# An antibody Fv on the strands of Naesvirus Gp41

The surface of Naesvirus Gp41 covered by this antibody Fv consisted mostly of β-strands, mixing hydrophobic, polar and charged side chains. All structures and binding outcomes here were computed, and none was measured experimentally.

Target sequence: MSRFRTVEVAMKGSQRTDGQKCYAVCFAGNEPLEVRVKQPRGWYTLWLQGEPFKNRIAMDAIKAARAA

Starting binder: VH: QVQLQQPGAELVMPGASVKLSCKASGYTFTDYYMHWVKQRPGEGLEWIGEIYPGDGKTNDNQKFKGKATLTVDKSSSTAYMQLSSLTSEDSAVYYCARNRDGGTKRLSLAYWGQGTSVTVSS VL: DIQMTQSPSSLSASLGGKVTITCKASQDIKYRLAWYQHKPGKGPRLLIHYAALLQPGIPSRFSGSGSGRDYSFSISNLEPVDIATYYCLQYRSDRTFGAGTKLELK

H: and L: mark the binder's heavy and light chains, each numbered sequentially, and unprefixed residues belong to the target. Initially, CDR-H1 met Arg41, Trp43 and Tyr44, while CDR-H3 lay along Trp43 to Thr45 and reached Glu34, Arg36 and Leu48. The light chain covered Phe4, Cys26, Leu33 and Gln49.

## 1. H:Arg100→Ile and H:Gly102→Thr

This mutant was predicted to bind much less strongly than the starting design. In CDR-H3, H:Arg100 had formed a salt bridge with Glu34 and a hydrogen bond with Thr45, while H:Gly102 had paired its backbone with Trp43 and Thr45. The mutant could not be placed reliably, and neither substitution could be blamed individually.

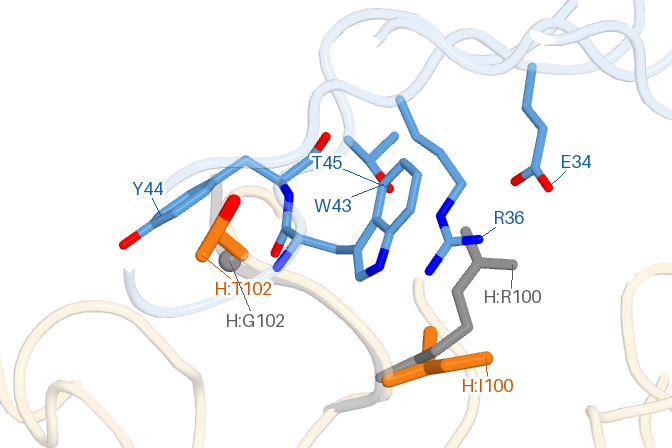
H:Arg100→Ile and H:Gly102→Thr overlaid on the earlier pose near Glu34, Arg36 and Trp43 to Thr45, with old side chains gray, new ones orange and target residues blue. In every panel, a dashed line is a polar contact in that particular model; the description keeps to bonds found in a majority of the models.

## 2. H:Tyr32→Leu

Engineered into the starting design, H:Tyr32→Leu loosened predicted binding. The CDR-H1 tyrosine had rested against Tyr44 and hydrogen-bonded to the Trp43 backbone. Leucine, lacking both ring and hydroxyl, made no lasting contact. The salt bridge between H:Asp101 and Arg36 also disappeared, suggesting that the tyrosine helped seat the neighboring loop.

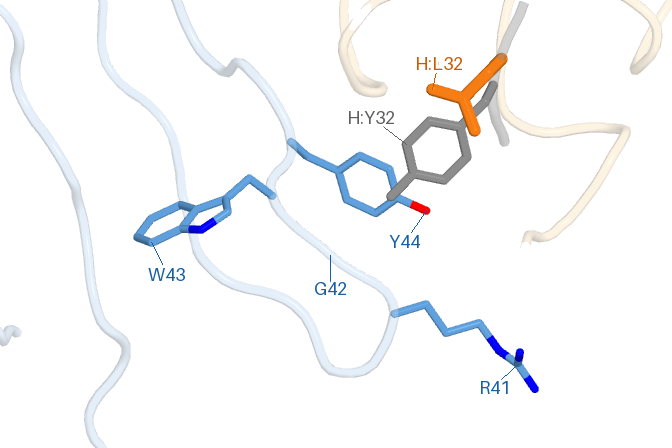
H:Tyr32→Leu beside Arg41, Gly42, Trp43 and Tyr44.

## 3. H:Thr28→Gln and H:Tyr32→Gln

In the model, this mutant engaged the target less strongly than the starting design did. H:Gln28 lost threonine's hydrogen bond to Arg41, H:Gln32 only grazed Tyr44, and H:Asp31 let go of Tyr44. New backbone hydrogen bonds from CDR-H3 apparently could not compensate for the weakened CDR-H1 contacts.

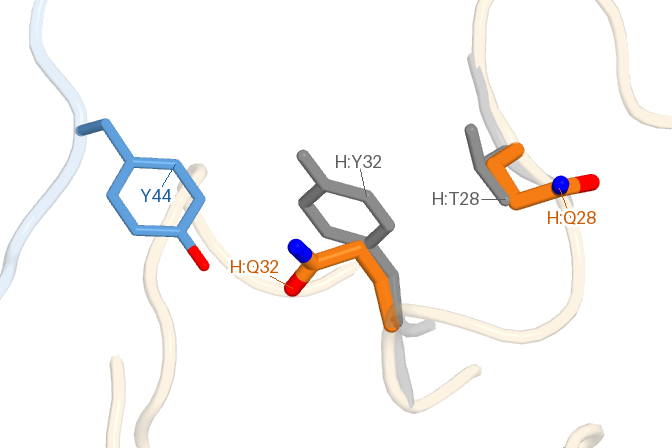
H:Thr28→Gln and H:Tyr32→Gln near Tyr44, with the old binder overlaid on the new pose.

## 4. H:Asp101→Met

Relative to the starting design, H:Asp101→Met greatly weakened the predicted association. Aspartate had nestled against Trp43, Tyr44 and Thr45, with a hydrogen bond to Thr45 and a salt bridge to Arg36. Methionine gave no dependable pose, perhaps because a long, nonpolar side chain suited this partly polar site poorly.

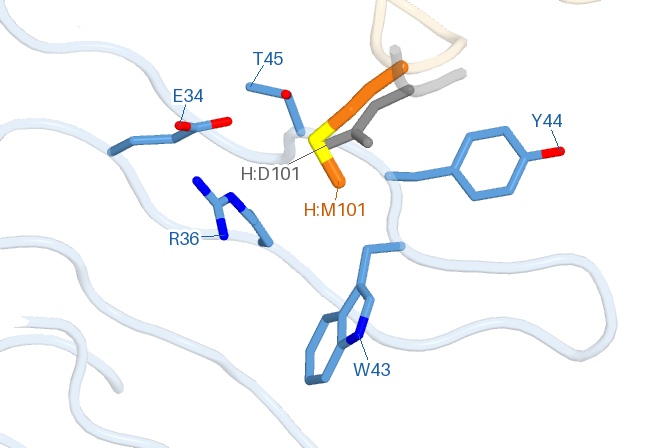
H:Asp101→Met among Glu34, Arg36, Trp43, Tyr44 and Thr45.

## 5. H:Gly102→Pro

The H:Gly102→Pro mutant was expected to bind much less strongly than the starting design. Glycine's backbone had hydrogen-bonded to Trp43 and Thr45, whereas the mutant's position was uncertain. Proline has no amide hydrogen and restricts the backbone, either of which could have prevented that close pairing.

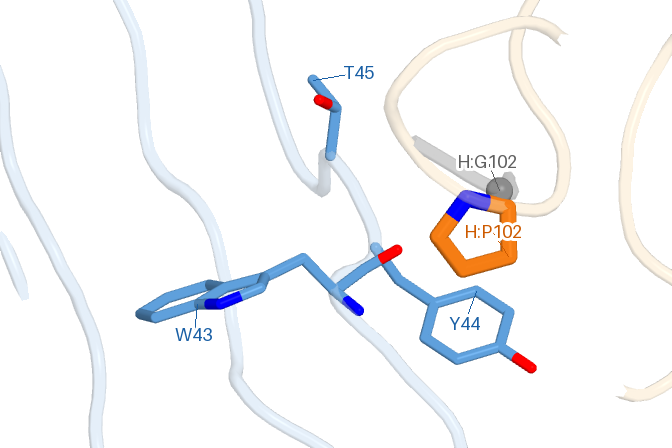
H:Gly102→Pro overlaid on the earlier pose beside Trp43, Tyr44 and Thr45.

## 6. L:Leu53→Gly

Introduced into the starting design, L:Leu53→Gly tightened predicted binding. The CDR-L2 leucine had packed against Phe4 and Cys26, while glycine merely brushed Phe4. In CDR-H3, H:Lys105 gained contact with Thr45, Leu48 and Glu51 as H:Thr104 left Thr45. Removing the side chain may have let the Fv settle differently. This mutant became the best design so far.

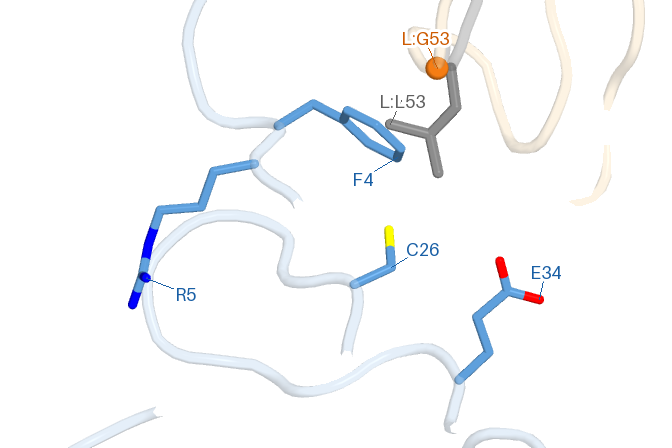
L:Leu53→Gly near Phe4, Arg5, Cys26 and Glu34.

## 7. H:Asp101→Asn

The H:Asp101→Asn mutant was computed to engage the target more strongly than the best design so far. Asparagine gave up the Arg36 salt bridge but retained the Thr45 hydrogen bond and the packing against Trp43 and Tyr44. H:Thr104 replaced H:Lys105 against Thr45 and Leu48. A neutral group of similar size may have fitted better near acidic Glu34. The substitution was carried forward alongside L:Gly53.

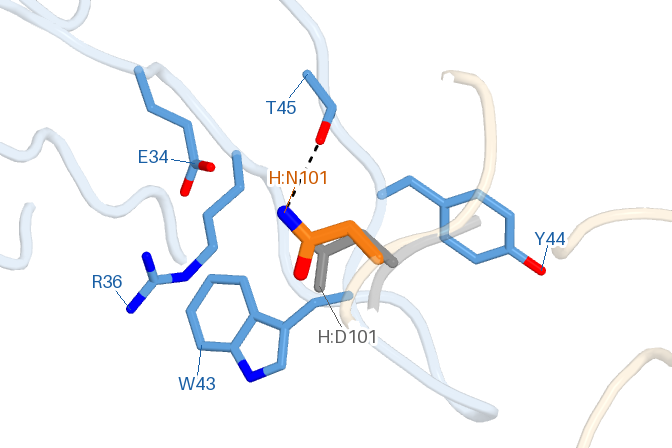
H:Asp101→Asn among Glu34, Arg36, Trp43, Tyr44 and Thr45.

## 8. L:Tyr50→Lys

Relative to the best design so far, L:Tyr50→Lys sharply weakened the modelled association. This CDR-L2 tyrosine had spread across Phe4, Cys26, Leu33 and Glu34, hydrogen-bonding to the last. Lysine still touched Phe4 and Cys26 and formed a salt bridge with Glu34, but lost Leu33. H:Tyr27 and H:Tyr32 also lost target contacts, so the broad ring may have steadied the whole Fv.

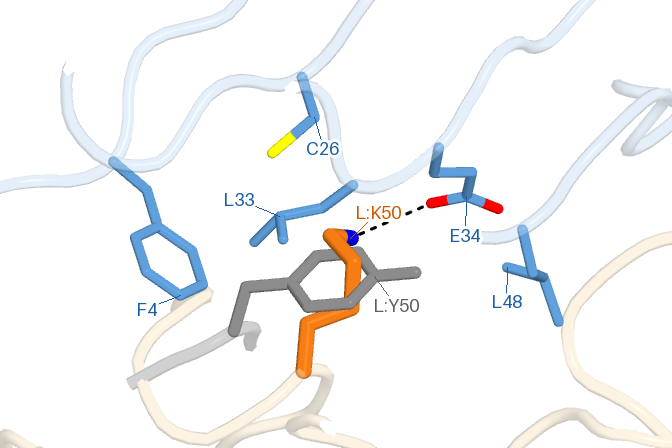
L:Tyr50→Lys beside Phe4, Cys26, Leu33, Glu34 and Leu48.

## 9. H:Arg106→Ser and L:Gly53→Ile

This mutant was predicted to bind far less strongly than the best design so far. At H:106 in CDR-H3, both residues only skimmed Leu48. L:Ile53 packed against Cys26, while L:Tyr31 took over from L:Tyr50 against Phe4. Restored bulk at L:53 may have disturbed the fit, although the serine could also have contributed.

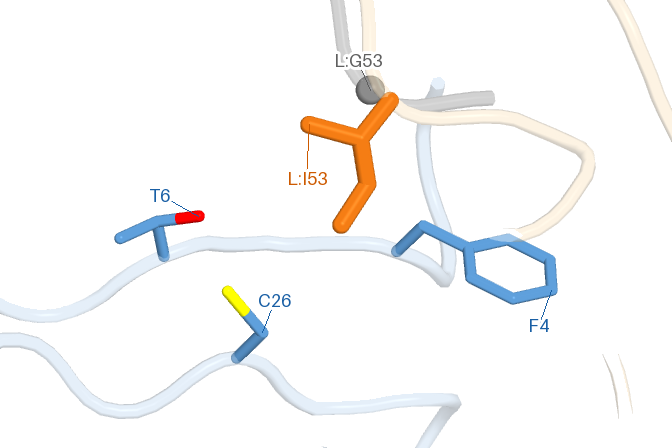
L:Gly53→Ile near Phe4, Thr6 and Cys26.

## 10. H:Gly26→Asp and H:Asn101→His

Built into the best design so far, these substitutions loosened predicted binding. H:26 in CDR-H1 remained at the fringe of Arg41. Histidine kept asparagine's Trp43 contact, leaned on Arg36 and hydrogen-bonded to Glu34, but lost Tyr44 and the Thr45 hydrogen bond. The larger contact change was at H:101, though this pair alone could not establish the cause.

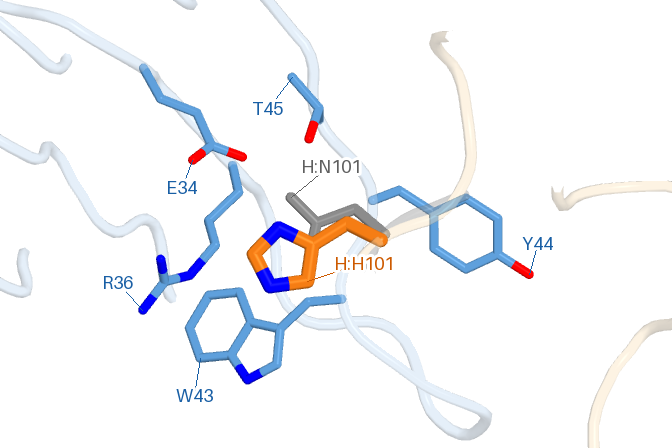
H:Asn101→His among Glu34, Arg36, Trp43, Tyr44 and Thr45.

## 11. H:Gly102→Asn

In the model, the H:Gly102→Asn mutant engaged the target far less strongly than the best design so far. Glycine's backbone pairing with Trp43 and Thr45 gave way to an uncertain pose. Unlike proline, asparagine keeps its amide hydrogen, so the position probably needed glycine's small size or unusual backbone freedom.

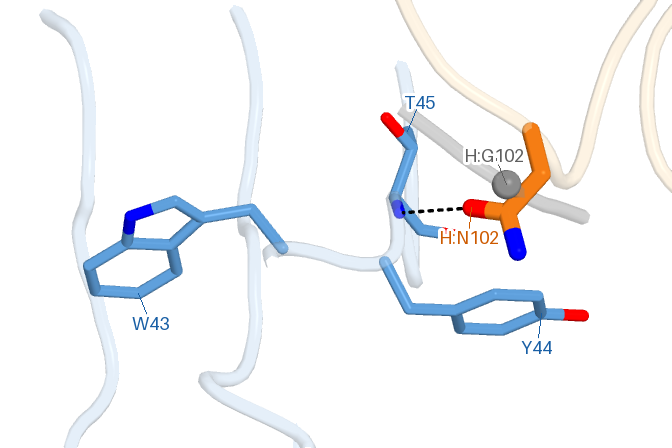
H:Gly102→Asn beside Trp43, Tyr44 and Thr45.

## 12. H:Asn101→His

Relative to the best design so far, H:Asn101→His alone weakened the predicted association. Histidine hydrogen-bonded to Glu34 and Thr45 and packed against Arg36 and Trp43, but again lost Tyr44. Elsewhere, packing against Leu48, Cys26 and Phe4 diminished. The ring was probably too bulky for this site, despite its added hydrogen bonding.

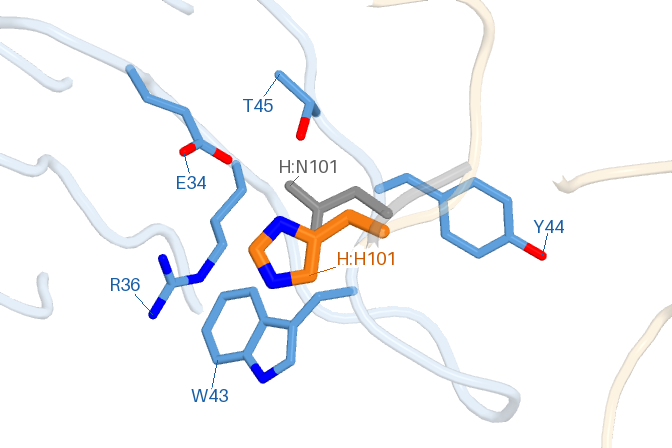
H:Asn101→His near Glu34, Arg36 and Trp43 to Thr45.

## 13. H:Tyr32→Val and L:Tyr31→Asn

This mutant was predicted to bind less strongly than the best design so far. H:Tyr32 had held Trp43 and Tyr44, and L:Tyr31 in CDR-L1 had covered Ala28 and Leu33. Neither smaller replacement maintained contact, and the Fv shifted. A new salt bridge between L:Arg32 and Glu51 apparently did not offset the loss of both rings.

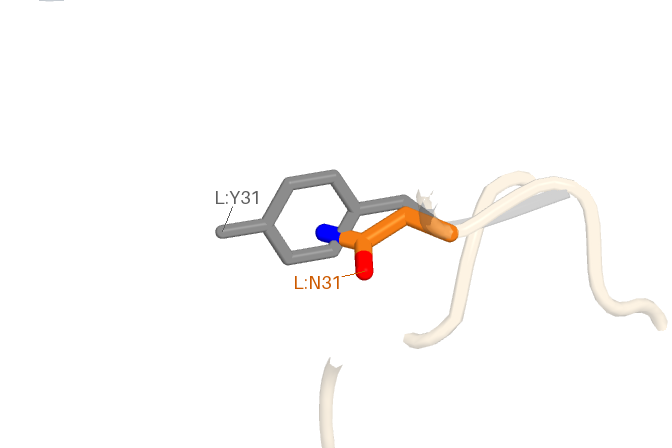
L:Tyr31→Asn, with the old binder overlaid on the new pose and no target residue close enough to draw.

## 14. L:Gly53→Ala

Engineered into the best design so far, L:Gly53→Ala greatly loosened predicted binding. Glycine's faint contact with Phe4 vanished, while H:Asn101 gained a hydrogen bond to Glu34. These contacts did not explain so large an effect. Since glycine also outperformed leucine, its backbone flexibility may have mattered.

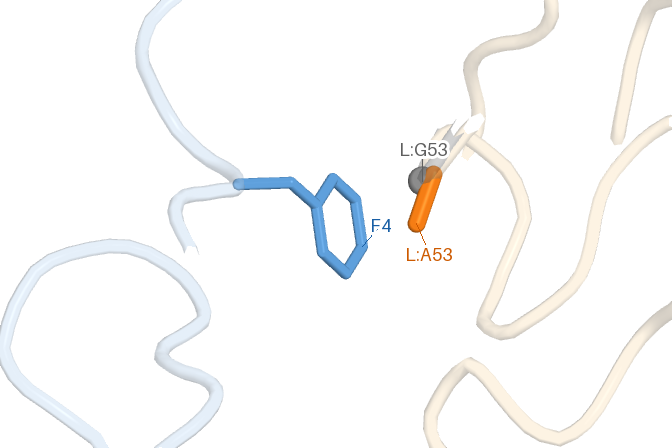
L:Gly53→Ala near Phe4.

## 15. H:Thr104→Lys and H:Lys105→Arg

This CDR-H3 mutant was predicted to engage the target more strongly than the best design so far. H:Lys104 preserved threonine's packing against Thr45 and Leu48 and extended to form a salt bridge with Glu51. Neither residue at H:105 made sustained contact, and H:Asn101 gained a hydrogen bond to Glu34. The new lysine's reach and charge offered the likeliest explanation, though it was never tested alone. Both substitutions were kept.

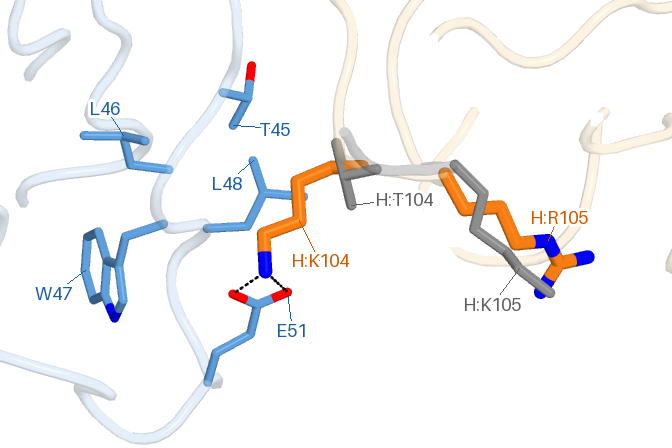
H:Thr104→Lys and H:Lys105→Arg near Thr45, Leu46, Trp47, Leu48 and Glu51.

## The best design and what the target favors

Mutant 15 was the best overall, combining L:Leu53→Gly, H:Asp101→Asn, H:Thr104→Lys and H:Lys105→Arg. Its interface was modelled with confidence, and it was predicted to bind much more strongly than the starting design.

Final binder: VH: QVQLQQPGAELVMPGASVKLSCKASGYTFTDYYMHWVKQRPGEGLEWIGEIYPGDGKTNDNQKFKGKATLTVDKSSSTAYMQLSSLTSEDSAVYYCARNRNGGKRRLSLAYWGQGTSVTVSS VL: DIQMTQSPSSLSASLGGKVTITCKASQDIKYRLAWYQHKPGKGPRLLIHYAAGLQPGIPSRFSGSGSGRDYSFSISNLEPVDIATYYCLQYRSDRTFGAGTKLELK

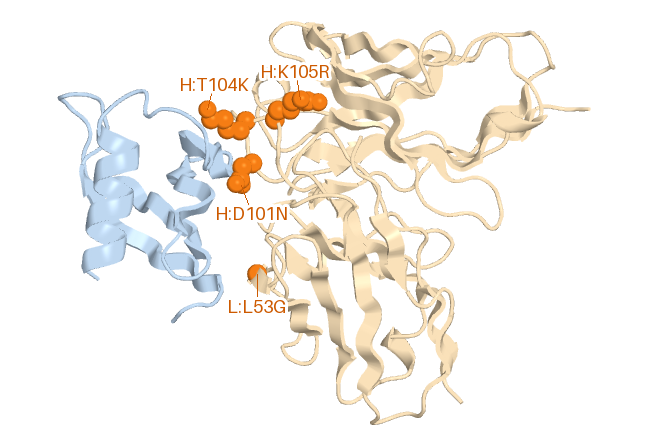
The final complex, with the target pale blue, the binder pale orange and side chains that differ from the start as orange spheres.

The predictions favored a close fit along the target strand from Trp43 to Thr45, with glycine at H:102 for backbone pairing and a small, neutral, polar asparagine at H:101. They favored tyrosine at H:32 against Trp43 and Tyr44, and at L:50 across Phe4, Cys26, Leu33 and Glu34. Glycine was preferred at L:53, despite hardly touching the target. Support for lysine at H:104 reaching Glu51, and for tyrosine at L:31 covering Ala28 and Leu33, came only from paired substitutions.

The predictions argued against replacing either glycine, placing a larger side chain at H:101, or exchanging the interface tyrosines for nonaromatic residues. On this surface, an added salt bridge or hydrogen bond accompanied stronger predicted binding only when the surrounding fit was preserved.